Researcher: What surface of the target does this antibody Fv cover?

Modeller: A patch of strands, loops and helices on the protein with UniProt accession F1RD40, mixing charged, polar and nonpolar side chains. Every structure and outcome here is computed, not measured.

Researcher: The target sequence is: FNISVQSGYEAISQELCVVTCLKDLTSVVDIKTSSRPAMIGSLTDGSTETFWESGDEDKNKTKSITISCVKGINASYVSVHVDNSRDIGNKVTSMIFLCGKAVEDLCRIKQIDLDSRHMGWVTSELPGGDHHVIKIELKGPENTLRVRQVKVLGWKEGESIKIAGQISASVAQQKNCEA

The starting Fv is: VH: QVQLVQSGAEVKKPGASVKVSCKASGYTFTSYDIHWVRQATGQGLEWMGWMHPYSGDTYYAQKFQGRVTMTRNTSISTAYMELSSLRSEDTAVYYCARQGMSSPYFDYWGQGTTVTVSS VL: QSVLTQPPSVSAAPGQKVTISCSGSSSNIGDKYVHWYQQLPGTAPKLLIYDNNFRPSGIPDRFSGSKSGTSATLGITGLQTGDEADYYCATWDSSLSAGVVFGGGTKLTVL

H: and L: mark the binder's heavy and light chains, each numbered sequentially, and target residues have no prefix. The first step pairs H:M101Y with H:S103H in CDR-H3, where the methionine rests against V103 and the serine grazes S34. What happens?

Modeller: The pair is predicted to be harmless but no better, so the start remains the current lead. The tyrosine contacts V103 and E104, the histidine lies along K32, T33 and S34, and each hydrogen-bonds to the target backbone. Lost light-chain salt bridges to R36 and D56 may offset those gains.

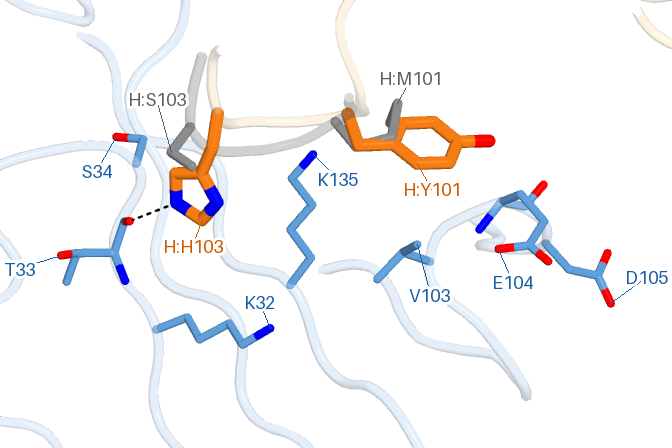
H:M101Y and H:S103H near T33, S34, V103 and E104, with old side chains gray, new ones orange and target residues blue. Throughout, dashed lines are the polar contacts of just the one model drawn; the text goes by what most predictions agree on, which may be fewer bonds.

Researcher: And H:M101W with H:S103H, at the same spots beside V103 and S34?

Modeller: Predicted affinity falls. Tryptophan touches V103 and E104 without tyrosine's hydrogen bond, while the histidine still bonds to the T33 backbone. The larger ring may fit less well.

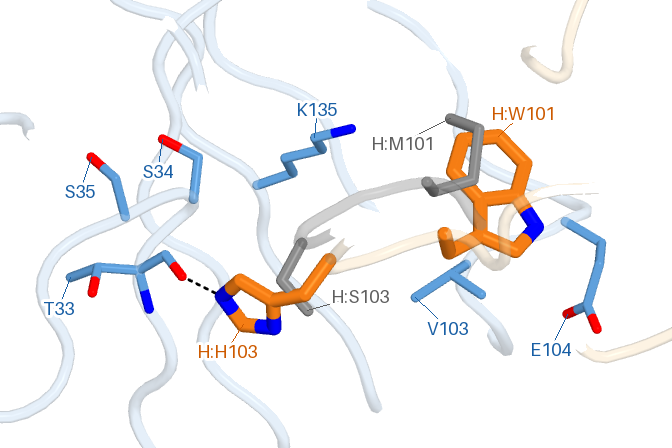
H:M101W and H:S103H near T33, S34, V103 and E104.

Researcher: What about H:M101L, next to V103, plus L:F54D in CDR-L2, where phenylalanine lies against D30 and K32?

Modeller: That scores level with the start, which stays. Leucine keeps the V103 contact and its backbone bonds to K135. The aspartate pairs with K32, but L:D31 loses its salt bridge to R36, so the changes may cancel.

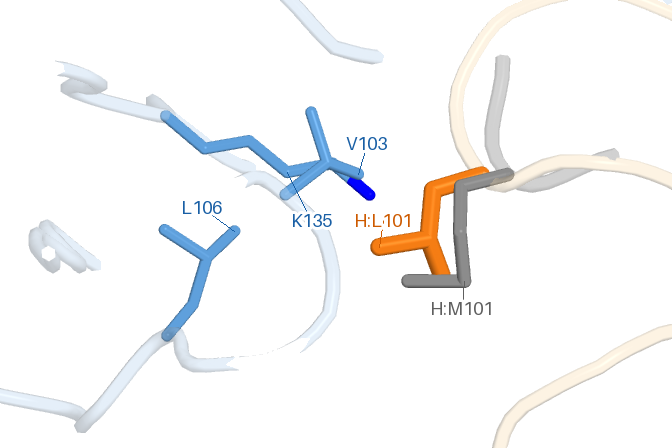
H:M101L near V103, L106 and K135.

Researcher: Suppose the residues by V103 and S34 change through H:M101F and H:S103Y.

Modeller: Predicted affinity rises sharply, and this becomes the current lead. Phenylalanine nestles among T66, V103, L106 and K135, while tyrosine contacts S34 and hydrogen-bonds to E57. Both rings plausibly fill space left open before, though neither substitution can be credited alone.

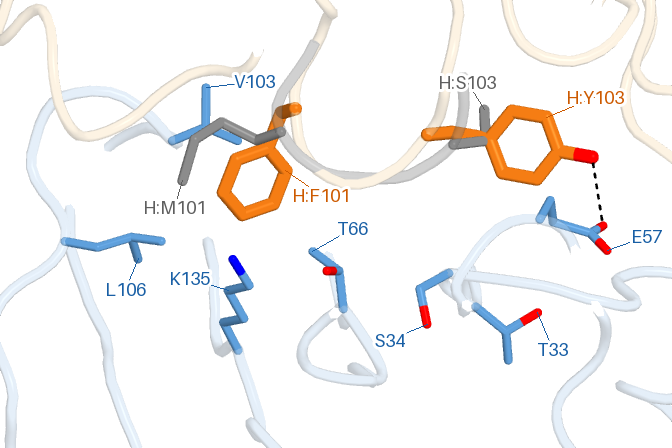
H:M101F and H:S103Y near S34, E57, T66, V103, L106 and K135.

Researcher: In CDR-L1, L:K32 forms salt bridges with D56 and E57 but sits near the positive R36. How does L:K32Q fare?

Modeller: It scores far below the current lead. No reliable binding arrangement emerges, so its contacts are unknown. Presumably the salt bridges matter more than any repulsion from R36.

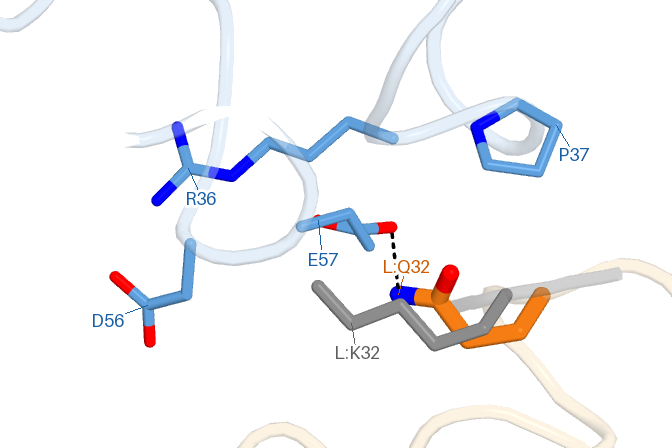
L:K32Q with R36, P37, D56 and E57.

Researcher: In the current lead, L:F54 leans on the target's K32. What does L:F54W do?

Modeller: Predicted affinity holds steady, and phenylalanine stays. Tryptophan reaches D30 as well as K32, while H:F101 slips off T66. Extra aromatic surface seems to add little here.

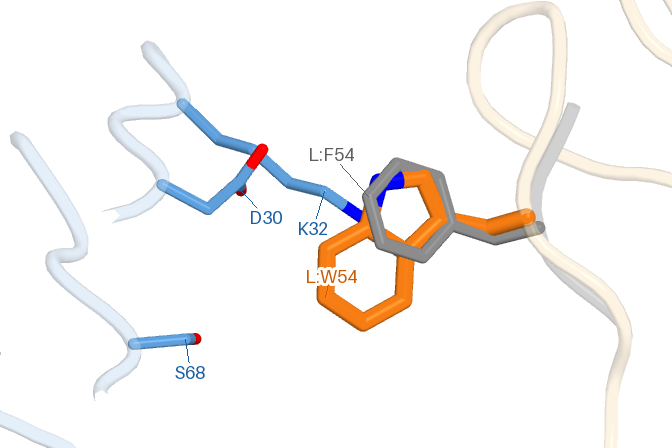
L:F54W near D30, K32 and S68.

Researcher: And L:F54M, replacing that ring on K32 with a flexible chain?

Modeller: It is predicted to be harmless, with no gain to carry forward. Methionine still touches K32, suggesting that the ring is dispensable. Elsewhere a backbone hydrogen bond to A38 appears, while the T66 contact and salt bridges to D56 and K32 disappear.

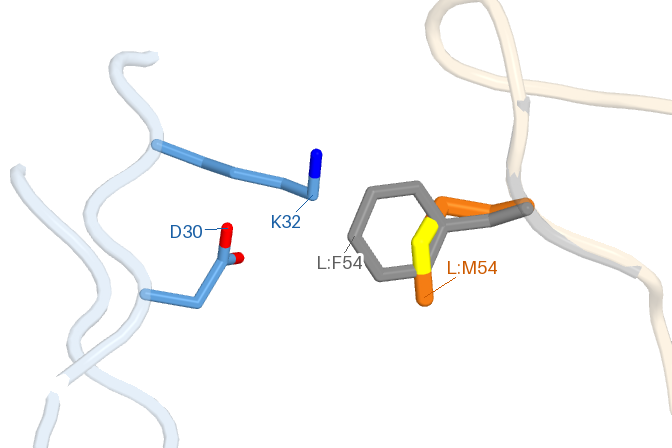
L:F54M near D30 and K32.

Researcher: L:F54K puts a positive charge where the ring meets K32. What follows?

Modeller: This step is predicted to be helpful and becomes the current lead. Lysine forms a salt bridge with D30, which probably explains the gain, since neither uncharged replacement helps. The H:F101 backbone also picks up a hydrogen bond to K32.

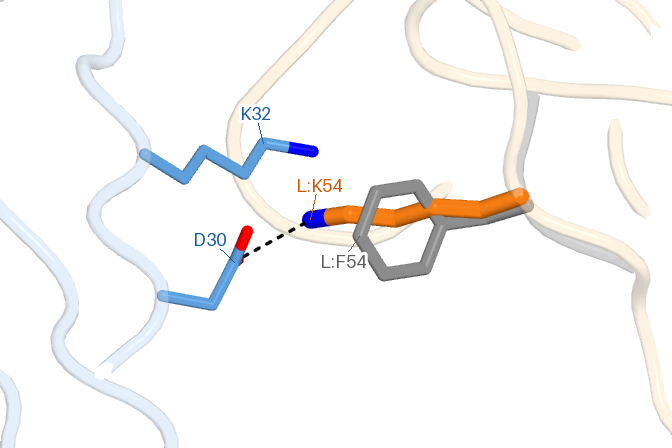
L:F54K near D30 and K32.

Researcher: Next come H:F101D and L:Y33L. The phenylalanine sits among T66, V103, L106 and K135, and the CDR-L1 tyrosine touches K32 and P37 and bonds to the T33 backbone. The result?

Modeller: Together they are predicted to be harmful. Aspartate pairs with K32 but gives up the ring's packing, and leucine retains only P37. A new salt bridge apparently cannot repay those losses, though each substitution's share is unclear.

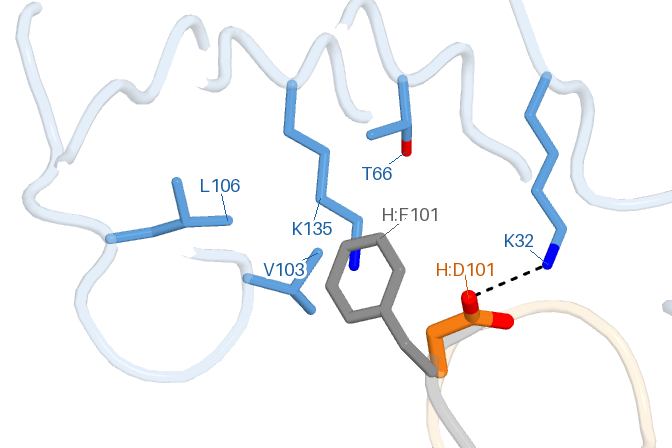
H:F101D near K32, T66, V103, L106 and K135.

Researcher: How about H:Q99H with L:Y33N? The CDR-H3 glutamine hydrogen-bonds to K61, and the tyrosine holds K32, T33 and P37.

Modeller: Predicted affinity falls steeply, so both are dropped. The complex is too uncertain to read contacts from. Both steps that remove L:Y33 fare poorly, hinting that it matters, but neither isolates it.

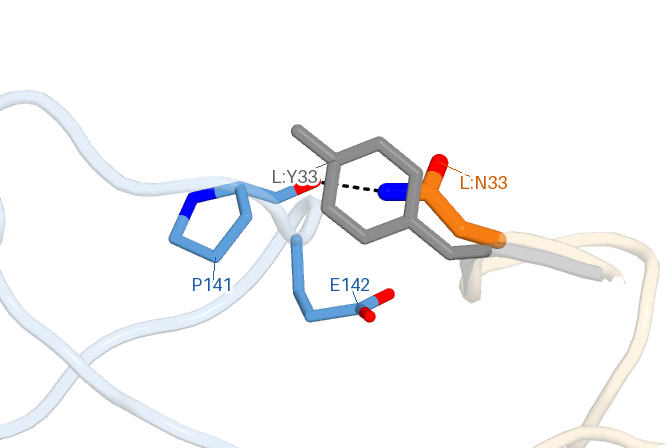
L:Y33N with P141 and E142, the old binder laid onto the new pose.

Researcher: L:K54D reverses the charge that pairs with D30. Where does it land?

Modeller: It scores below the current lead, so lysine stays. Aspartate bridges to K32 but sits close to the negative D30, and H:F101 loses its backbone bond and T66 contact. Trading attraction to D30 for repulsion likely gives back lysine's advantage.

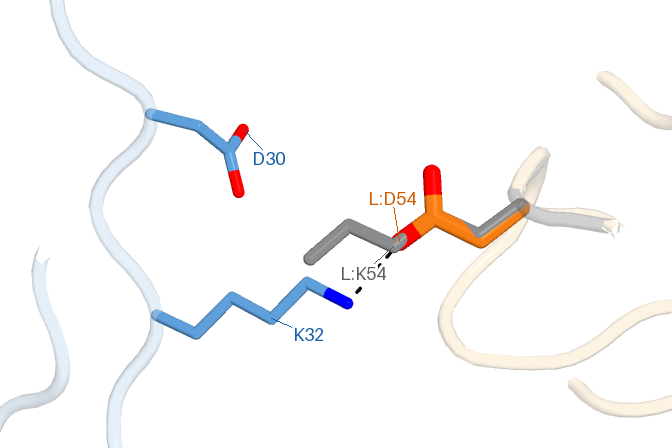
L:K54D near D30 and K32.

Researcher: Take H:Q99E with H:S102D. The glutamine bonds to K61, and the serine, also in CDR-H3, only brushes K32, T33, S34, S64, T66 and K135. What changes?

Modeller: Predicted affinity rises, and both join the current lead. Glutamate forms salt bridges with K59 and K61, while aspartate pairs with K135 and hydrogen-bonds to S64. H:D33 also gains a bridge to K59. The acids appear to complement these lysines, though their separate effects are unknown.

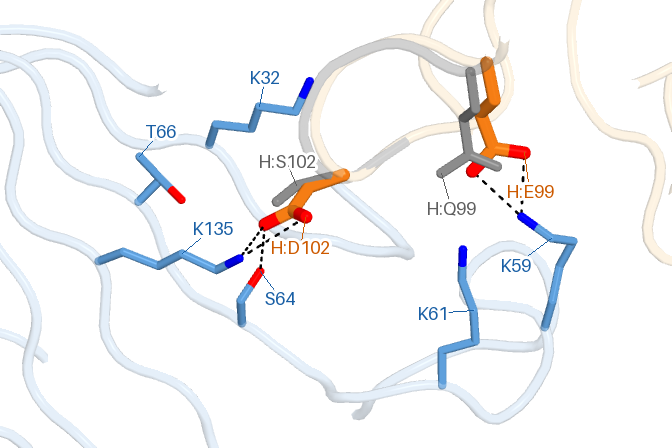
H:Q99E and H:S102D near K59, K61, S64 and K135.

Researcher: L:D31 in CDR-L1 lies against R36 in a salt bridge. What of L:D31P?

Modeller: It scores slightly below the current lead and is not kept. Proline gives up R36 but makes a backbone hydrogen bond with A38, which may soften the loss.

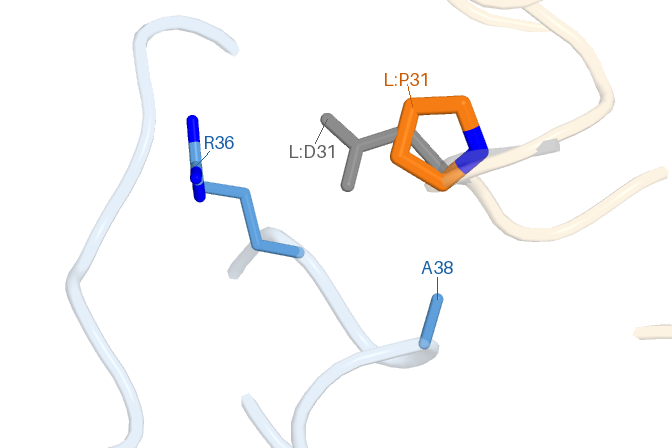
L:D31P near R36 and A38.

Researcher: And L:K32Y with L:S94Y? The lysine pairs with D56 and E57, and the CDR-L3 serine hydrogen-bonds to D56.

Modeller: The step is predicted to be very harmful, and the binder cannot be placed with confidence. Losing the positive charge is a likely cause, as with L:K32Q, although the added bulk could contribute.

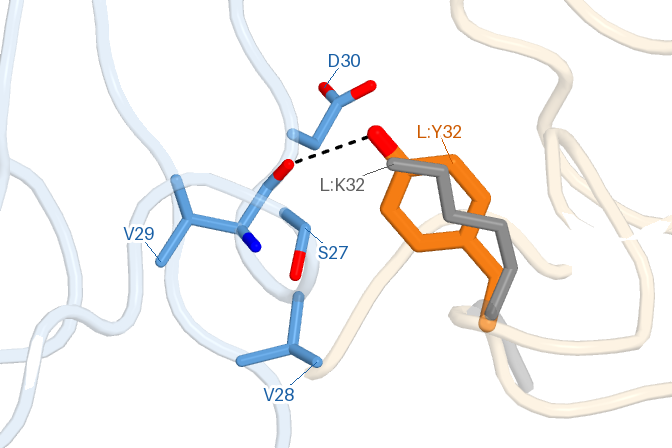
L:K32Y with S27, V28, V29 and D30, the old binder laid onto the new pose.

Researcher: Which design ranks highest overall?

Modeller: The one carrying H:Q99E, H:F101 in place of methionine, H:S102D, H:S103Y and L:F54K. It scores far above the start, with a confidently predicted interface.

Its sequence is: VH: QVQLVQSGAEVKKPGASVKVSCKASGYTFTSYDIHWVRQATGQGLEWMGWMHPYSGDTYYAQKFQGRVTMTRNTSISTAYMELSSLRSEDTAVYYCAREGFDYPYFDYWGQGTTVTVSS VL: QSVLTQPPSVSAAPGQKVTISCSGSSSNIGDKYVHWYQQLPGTAPKLLIYDNNKRPSGIPDRFSGSKSGTSATLGITGLQTGDEADYYCATWDSSLSAGVVFGGGTKLTVL

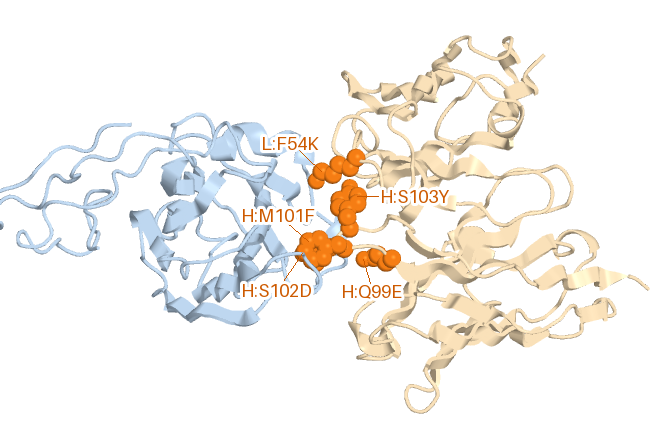
The whole final complex, with the target pale blue, the binder pale orange and side chains that differ from the start as orange spheres.

Researcher: So what does this target want from a binder?

Modeller: The predictions favor matching charges locally: acids at H:33 and H:99 for K59 and K61, an acid at H:102 for K135, and lysines at L:32 for D56 and E57 and at L:54 for D30. They also favor phenylalanine at H:101, against V103 and L106, together with tyrosine at H:103, reaching E57. The top design retains L:Y33 by T33 and P37, L:D31 by R36, L:D51 by K32, and L:W92 and L:S94 by D56.

They disfavor removing the charge at L:32 or reversing that of L:K54. Tryptophan or aspartate at H:101 and smaller residues at L:33 also look best avoided, though that evidence comes only from paired substitutions.